Target, an acyl carrier protein from Streptomyces: MYEQFKEVLVVSFQVPEDRITPDASLEDLEFDSLELVELSLALQERFGADVSEEDLIELRRVGPIVEALTTRATKAA

Starting nanobody, numbered sequentially along the chain: QVQLVESGGGLVQAGDSLRLSCAASGLTSSILVMGWFRQAPGREREFVASINSRGLTMYGTDSVKGRFAISRDNAKNTMYLQMNSLKPEDTAVYYCAARAPSDGGRGKTYWGQGTQVTVSS

Predicted starting complex, target first:
């Protein structure tokens, strides 16, 4: 799941791959409110995971977000 | 300069409809995603609806879903929010936002100045 989530950030949001680590926060990666909404849509579309923009704010970091995706995904990664 | 201009706000009664528009100008590239946010007095800004360039939509809360419909005209860089069955709790300043590509590859988000929507009971 981590590699698939990283792919979303790199491909869809042009986040430099070397800035993505389990400890990196979405704030560190410079996501704003509209980008968080767009990311939530991408996660639902790609993984069938119900991770809202509010959830992303609460989870903050790549590691916790990937754990939530692993639990909530309904589609093969 | 990039500008987003909201229009269509106003004072209406509960149960009425309004249609908001957001026109983007000064952009040199296509808009990736557009959205509406709102802020009521004494509350934090909240997400209402968004639409991407392919027409994929998202809505913020269950109370908005089914009453509000977002659409866009990519040729005009204009987004619309149809608001039906309005309730007093929909009273807020509505802001449009748009994300577009910028130099260096990462998109930027631009914000409008807001349009007031007031729903009386």
């Amino acid at each position: 799941m981590y590699e698939q989530f990283k792919e979303v950030l790199v491909v869809s949001f042009q986040v430099p791959e070397d800035r993505i680590t389990p400890d990196a926060s979405l704030e560190d990666l410079e996501f704003d409110s509209l980008e968080l909404v767009e990311l939530s849509l991408a996660l639902q579309e790609r993984f069938g995971a119900d991770v809202s923009e509010e959830d992303l704010i609460e989870l903050r970091r790549v590691g916790p977000i990937v754990e939530a995706l692993t639990t909530r995904a309904t589609k093969a990664a | 300069q990039v500008q987003l201009v909201e229009s269509g706000g106003g004072l209406v009664q509960a149960g009425d409809s309004l249609r908001l528009s957001c026109a983007a100008s000064g952009l040199t590239s296509s808009i990736l995603v557009m959205g509406w946010f709102r802020q009521a007095p004494g509350r934090e800004r909240e997400f209402v609806a968004s639409i991407n360039s392919r027409g994929l939509t998202m809505y913020g809360t269950d109370s908005v879903k089914g009453r509000f419909a977002i659409s866009r005209d990519n040729a005009k860089n204009t987004m619309y929010l149809q608001m039906n069955s309005l309730k007093p709790e929909d009273t807020a300043v509505y802001y449009c936002a748009a994300r577009a590509p910028s130099d260096g590859g990462r998109g930027k988000t631009y914000w409008g100045q807001g349009t007031q929507v007031t729903v009386s009971s």

All structures here are computed rather than measured, so every effect on binding is a prediction.

## Variant 1

Q: The binder's CDR3 G107 grazes target Q14 and E35. In the model, does G107E tighten or loosen the complex?

A: It loosens the modelled complex, leaving no reliable pose. The added acid may be repelled by target E35. The start remains the working design.

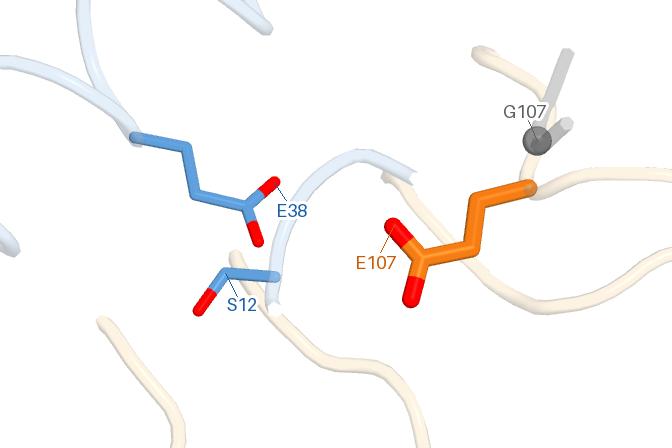
G107E near target S12 and E38, with old side chains gray, new ones orange and target residues blue. Here and below, any dashes link polar atoms that lie close in one sampled model; the text counts only contacts that most of the models share.

## Variant 2

Q: Binder L56 (CDR2) rests against target E45. In CDR3, R99 forms salt bridges with target E35 and E38, while T109 hydrogen-bonds to target D32 and touches L34. Does L56I/R99Y/T109L reduce the predicted hold?

A: Yes, and the placement becomes uncertain. Removing polar partners for the target's acids is a plausible cause, though no swap is isolated.

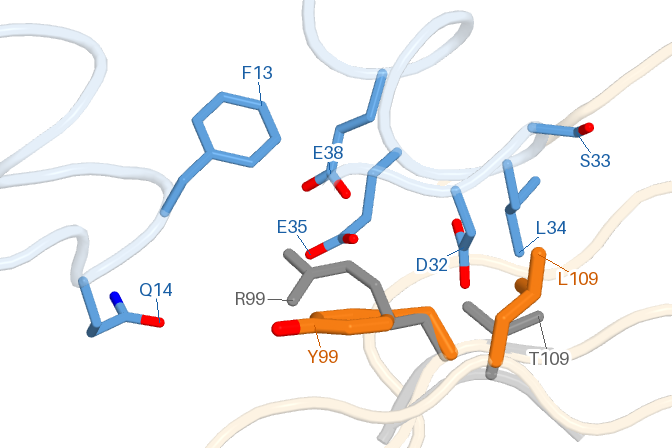
R99Y/T109L overlaid on the earlier pose, near target D32, L34, E35 and E38.

## Variant 3

Q: In CDR2, binder R54 pairs with target E45, and M58 lies against target S40 and L41. Would R54N/M58K/T109S tighten or loosen the modelled grip?

A: Tighten it, making this the working design. N54 hydrogen-bonds to target E45, and S109 keeps the bond to target D32. K58 retains methionine's contacts, adding a hydrogen bond to target Q44 and a salt bridge to D50. Binder L56 also reaches Q44. The added contacts may help, but no single swap can be credited.

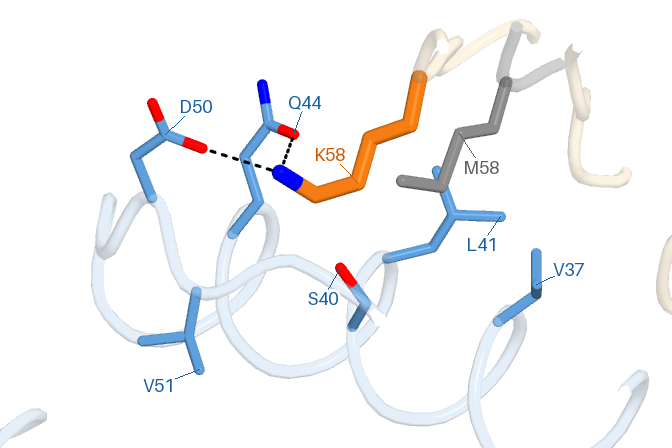
M58K near target S40, L41, Q44 and D50.

## Variant 4

Q: Binder L56 now nestles against target L41, Q44 and E45. What's the predicted verdict on L56I?

A: Unfavorable: weaker binding. Isoleucine only skims L41 and E45. Binder K58 trades target Q44 for a hydrogen bond to S40, and binder N54 loses its bond to E45. Branching nearer the backbone probably fits this surface poorly.

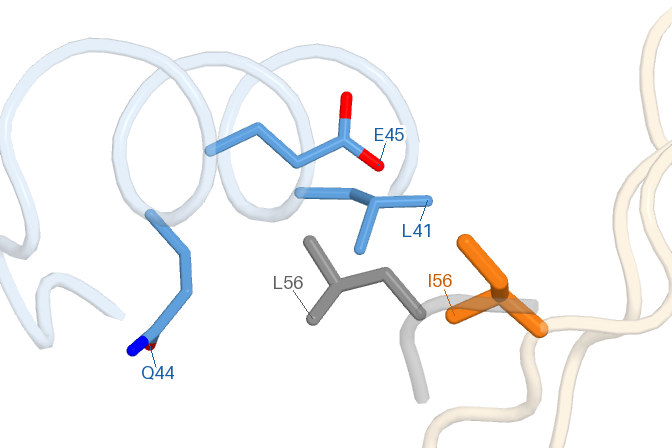
L56I beside target L41, Q44 and E45.

## Variant 5

Q: In CDR1, binder L32 brushes target E38, and V33 contacts target L34 and E38. CDR3's S102 has no lasting contact. Assume L32V/V33A/S102I were introduced. Is binding predicted to drop?

A: Yes. V32 still brushes E38 and I102 finds no steady partner, but A33 loses target L34 and several CDR2 contacts go. Reduced nonpolar cover for L34 may contribute.

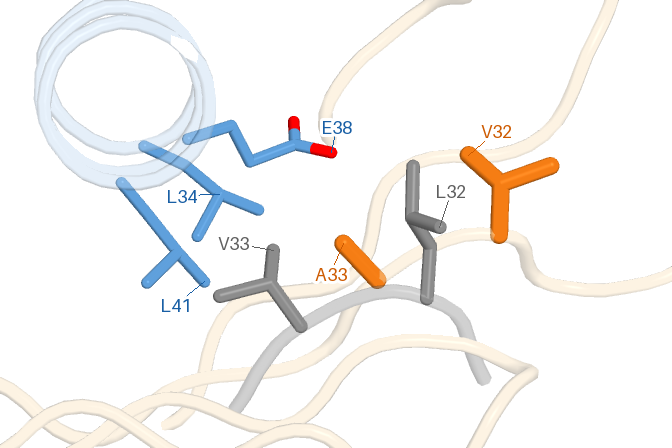
L32V/V33A near target L34, E38 and L41.

## Variant 6

Q: Binder T57, next to L56 in CDR2, lightly touches target L41 and Q44. In what direction, if any, would L32I/L56V/T57D move predicted binding?

A: Downward. None of the new residues keeps steady contact, and binder N54 and K58 lose hydrogen bonds, although binder W111 gains target S33. Valine may be too short to replace leucine, but the other swaps cloud the cause.

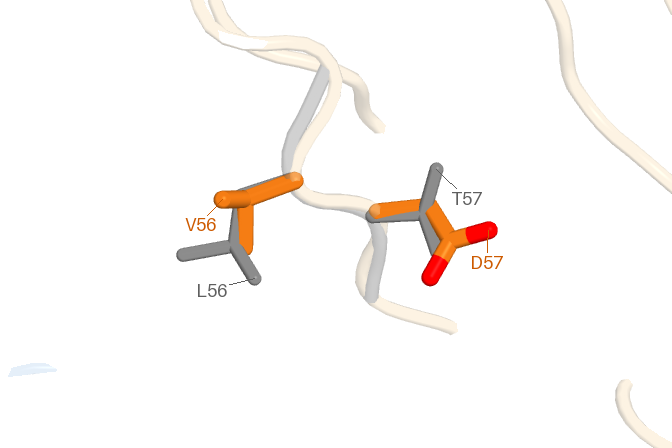
L56V/T57D, with the old binder overlaid on the new pose and no target residue close enough to draw.

## Variant 7

Q: Binder N54 hydrogen-bonds to target E45. Does N54H tighten or loosen the modelled complex?

A: It loosens it. Histidine makes no lasting contact, and binder K58 and R99 also lose some packing. The rigid ring probably cannot present a hydrogen-bond donor where the amide did.

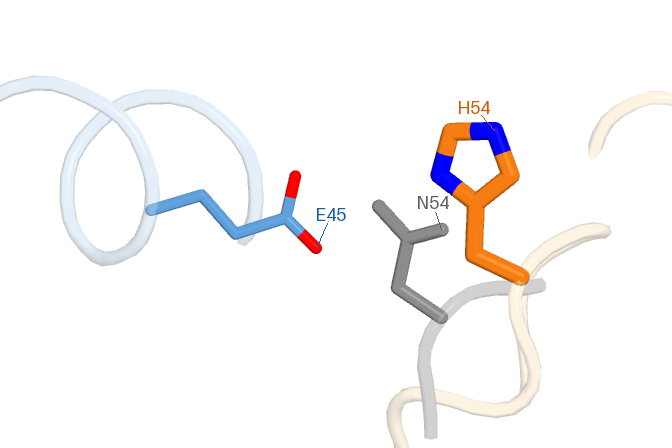
N54H beside target E45.

## Variant 8

Q: The binder's A98, in CDR3, just reaches target L34. Does A98D reduce the predicted hold?

A: Yes, the hold is reduced. Aspartate still grazes L34, while CDR2 loses contacts with target Q44 and E45. A charge beside a nonpolar leucine may unsettle the fit.

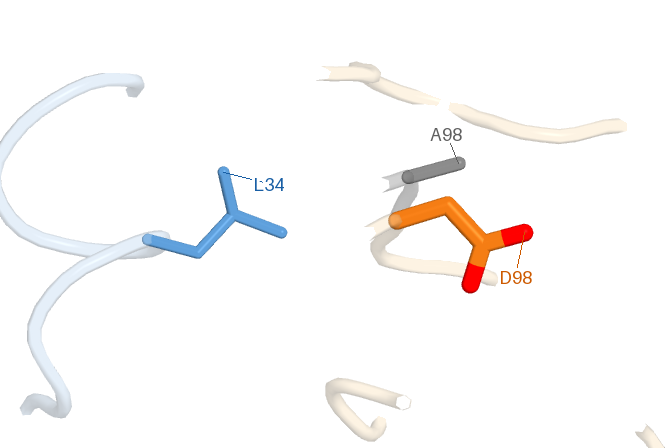
A98D beside target L34.

## Variant 9

Q: Binder K58 spans target S40, L41, Q44 and D50. Binder R99 lies against target F13 and L34 while pairing with E35 and E38, and binder S102 has no regular partner. Would K58Y/R99F/S102Y tighten or loosen the modelled grip?

A: Loosen it greatly, with no dependable pose. Aromatic rings cannot replace the salt bridges, a likely cost, though the swaps cannot be separated.

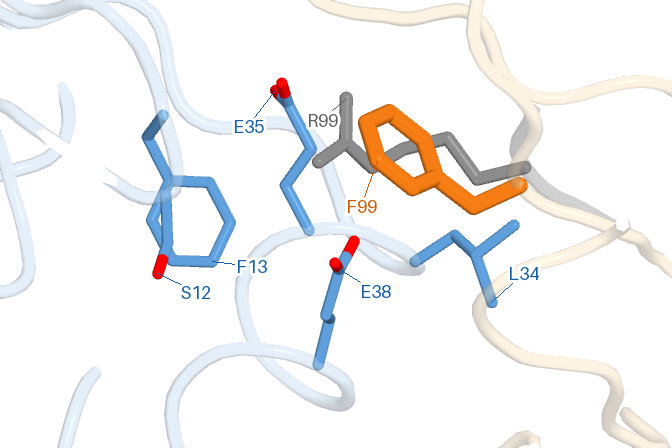
R99F overlaid on the earlier pose, near target F13, L34, E35 and E38.

## Variant 10

Q: Binder S102 makes no steady contact with the target. What's the predicted verdict on S102E?

A: Unfavorable: weaker binding. Glutamate finds no partner either, so contacts don't explain the decline. Longer-range repulsion from this acidic target is one possibility.

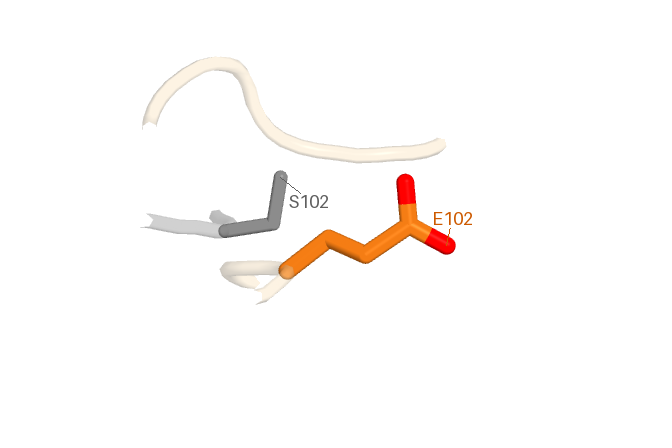
S102E, with the old binder overlaid on the new pose and no target residue close enough to draw.

## Variant 11

Q: In CDR2, binder N52 skims target L41 and E45, near L56. In CDR3, R106 hydrogen-bonds to the backbone of target L29 and E30 and pairs with E35. Assume N52S/L56V/R106I were introduced. Is binding predicted to drop?

A: Yes, steeply, and the model cannot settle on a placement. Isoleucine's side chain offers neither arginine's charge nor its hydrogen bonds, though the CDR2 swaps may share the blame.

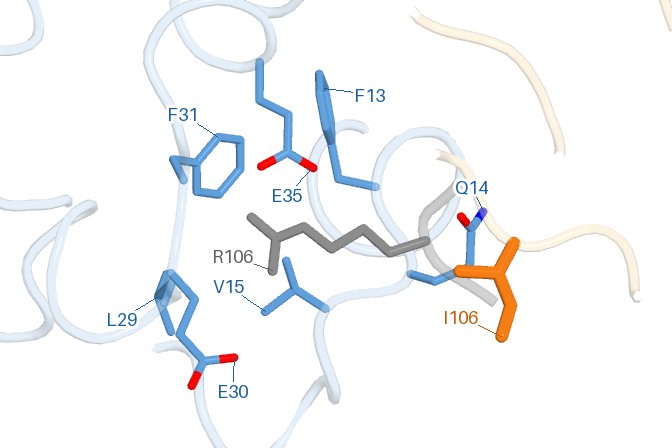
R106I overlaid on the earlier pose, near target L29, E30 and E35.

## Variant 12

Q: The binder's CDR3 G105 brushes target Q14. In what direction would G105S move predicted binding?

A: Downward. Serine has no stable contact, neighboring R106 loses its bond to the target's E30 backbone, and CDR2 loses packing against target Q44. Glycine's flexibility may help position R106.

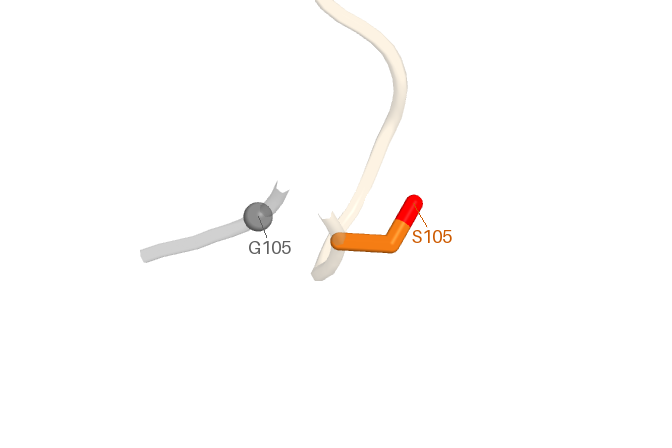
G105S, with no target residue close enough to draw.

## Variant 13

Q: Binder L56 covers target L41, Q44 and E45, R99 pairs with target E35 and E38, and G105 grazes target Q14. Does L56Y/R99L/G105S tighten or loosen the modelled complex?

A: It loosens it sharply, leaving no trustworthy pose. G105S alone cost less, which suggests further harm from the bulky tyrosine, the lost arginine or both.

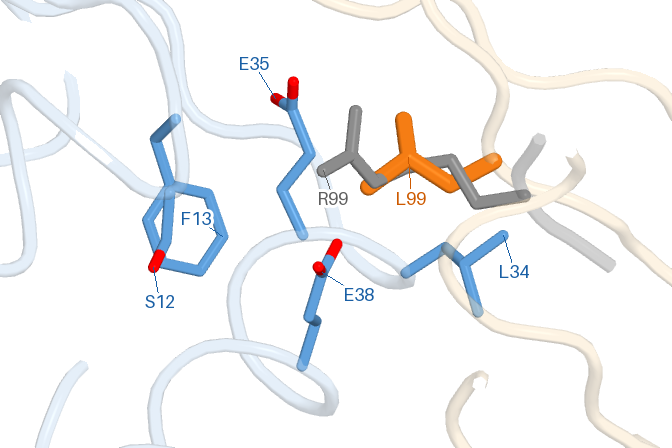
R99L near target F13, L34, E35 and E38.

## Variant 14

Q: Binder A98 makes only slight contact with target L34. Does A98W reduce the predicted hold?

A: Yes, and the pose becomes unreliable. With aspartate also faring worse, this position may have room for little more than alanine.

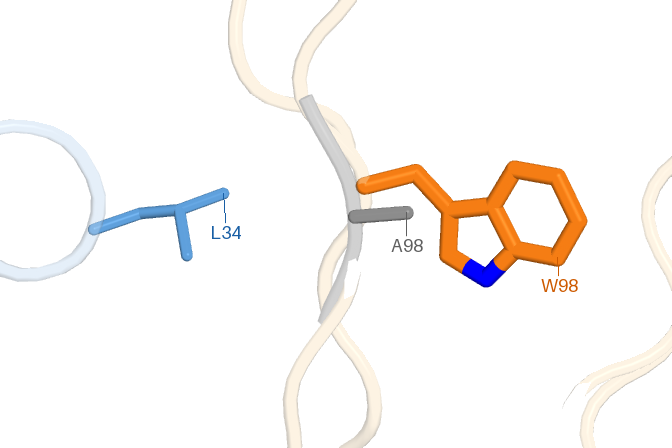
A98W beside target L34.

## Variant 15

Q: Binder K58 touches target S40 and L41, hydrogen-bonds to Q44 and pairs with D50. Would K58Q tighten or loosen the modelled grip?

A: Loosen it. Glutamine hydrogen-bonds to S40 and touches L41 but gives up Q44 and D50. Binder L56 also loses target Q44, and binder A97 loses target L34. These changes are clear, but which of them matters is not.

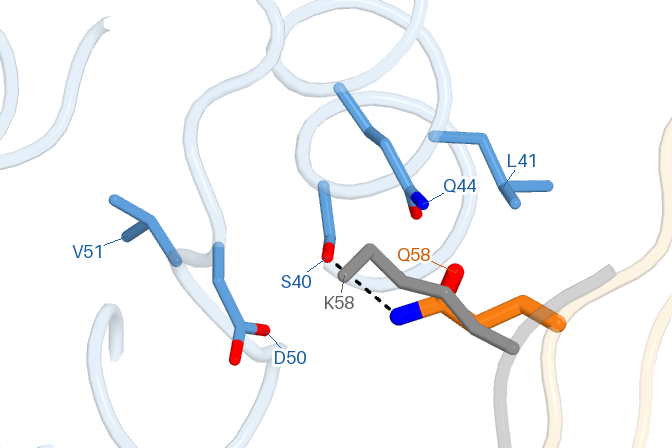
K58Q near target S40, L41, Q44 and D50.

## Variant 16

Q: Binder T57 sits at the edge of target L41 and Q44. What's the predicted verdict on T57S?

A: Favorable: stronger binding, and this becomes the working design. Serine only grazes L41, while the binder's framework F47 gains contact with target E53. Dropping a methyl group may let the binder settle differently.

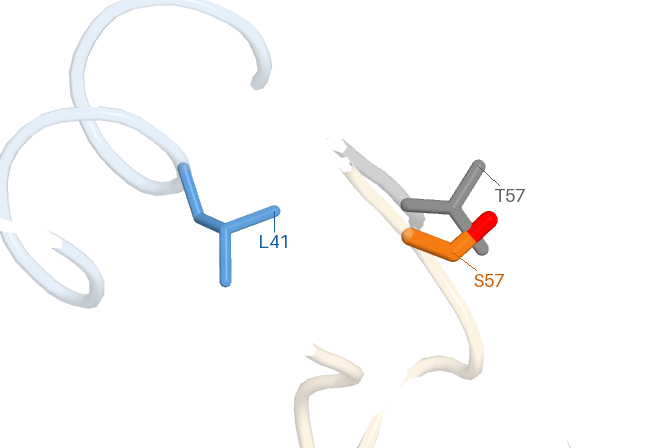
T57S beside target L41.

## Variant 17

Q: Binder R99 now hydrogen-bonds to the target's S12 backbone, lies against F13 and L34, and pairs with E35 and E38. Assume R99K were introduced. Is binding predicted to drop?

A: Yes, heavily, with no convincing pose. Lysine keeps the charge, so charge alone seems insufficient. Arginine's broad, flat guanidinium group can probably engage more partners at once.

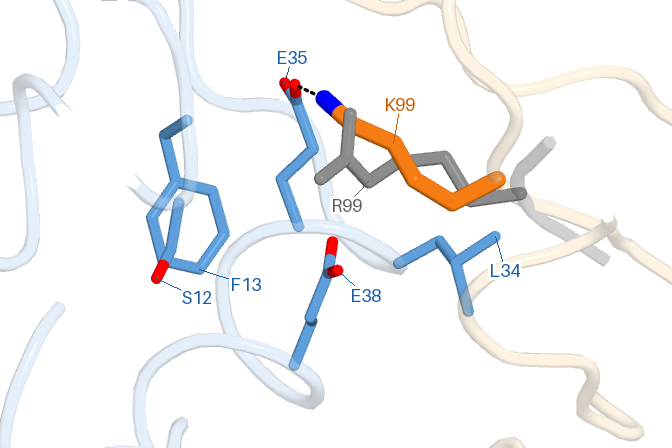
R99K near target S12, F13, L34, E35 and E38.

## Variant 18

Q: Binder L56 rests against target L41 and E45. In what direction would L56K move predicted binding?

A: Far downward, and the placement becomes uncertain. Although E45 offers an opposite charge, this position seems to need leucine's nonpolar shape against L41.

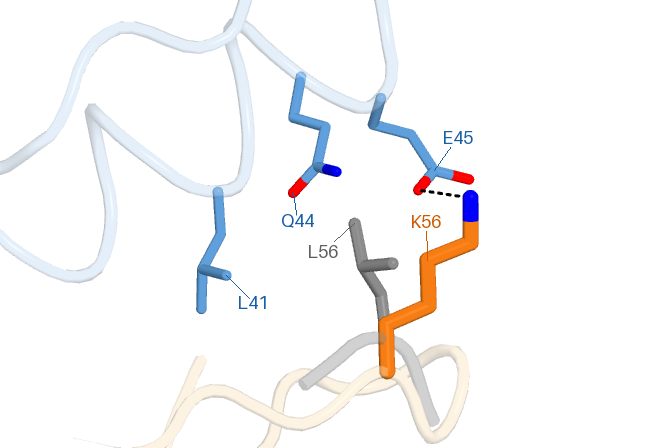
L56K near target L41, Q44 and E45.

## Variant 19

Q: Binder K58 contacts target S40, L41 and Q44 and forms a salt bridge with D50. Does K58D tighten or loosen the modelled complex?

A: It tightens it, and the swap is kept. Aspartate only skims S40 and L41, and the salt bridge is gone. The contacts don't explain the gain, but that bridge appears dispensable.

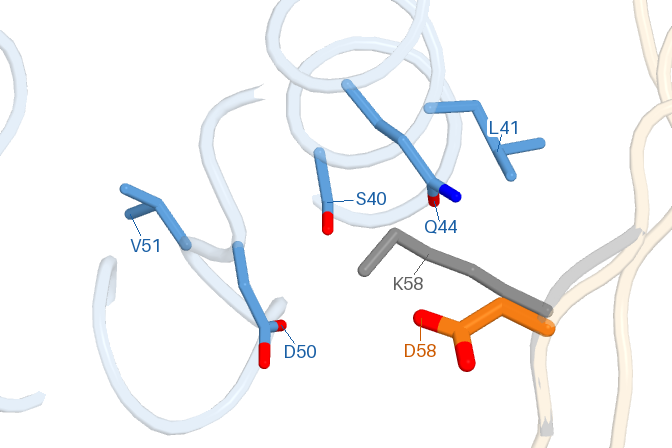
K58D near target S40, L41, Q44 and D50.

## What the predictions favor

The best design carries R54N/T57S/M58D/T109S. It is predicted to bind far better than the start, with moderate confidence in the modelled interface.

Final sequence: QVQLVESGGGLVQAGDSLRLSCAASGLTSSILVMGWFRQAPGREREFVASINSNGLSDYGTDSVKGRFAISRDNAKNTMYLQMNSLKPEDTAVYYCAARAPSDGGRGKSYWGQGTQVTVSS

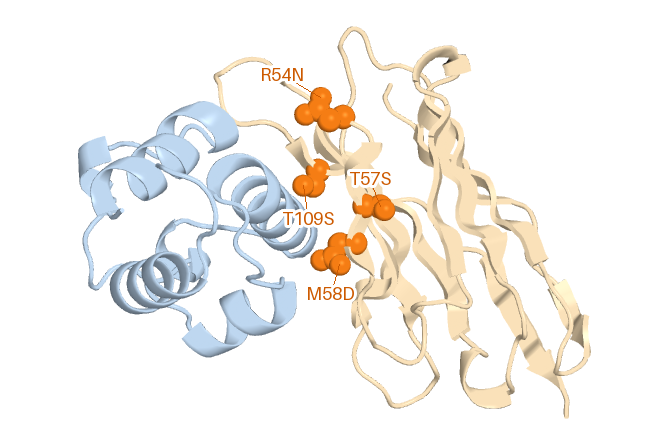
The final complex, with the target pale blue, the binder pale orange and side chains that differ from the start as orange spheres.

The predictions favor arginines facing the target's acidic patch. Binder R99 pairs with target E35 and E38, and even lysine is a poor substitute. Binder R106 engages target E35 and the L29 and E30 backbone, though it was never swapped alone. A small hydroxyl side chain at binder 109 serves target D32.

The target's L34, V37 and L41 call for nonpolar cover, supplied by binder V33, F37, F47, A97 and especially L56. Binder N52 and N54 offer amides to target E45. Serine is preferred to threonine at binder 57, and aspartate to lysine at 58, with glutamine behind lysine.

The models argue against replacing binder R99 or L56, putting histidine at 54, enlarging A98, G105 or G107, or adding acids to CDR3.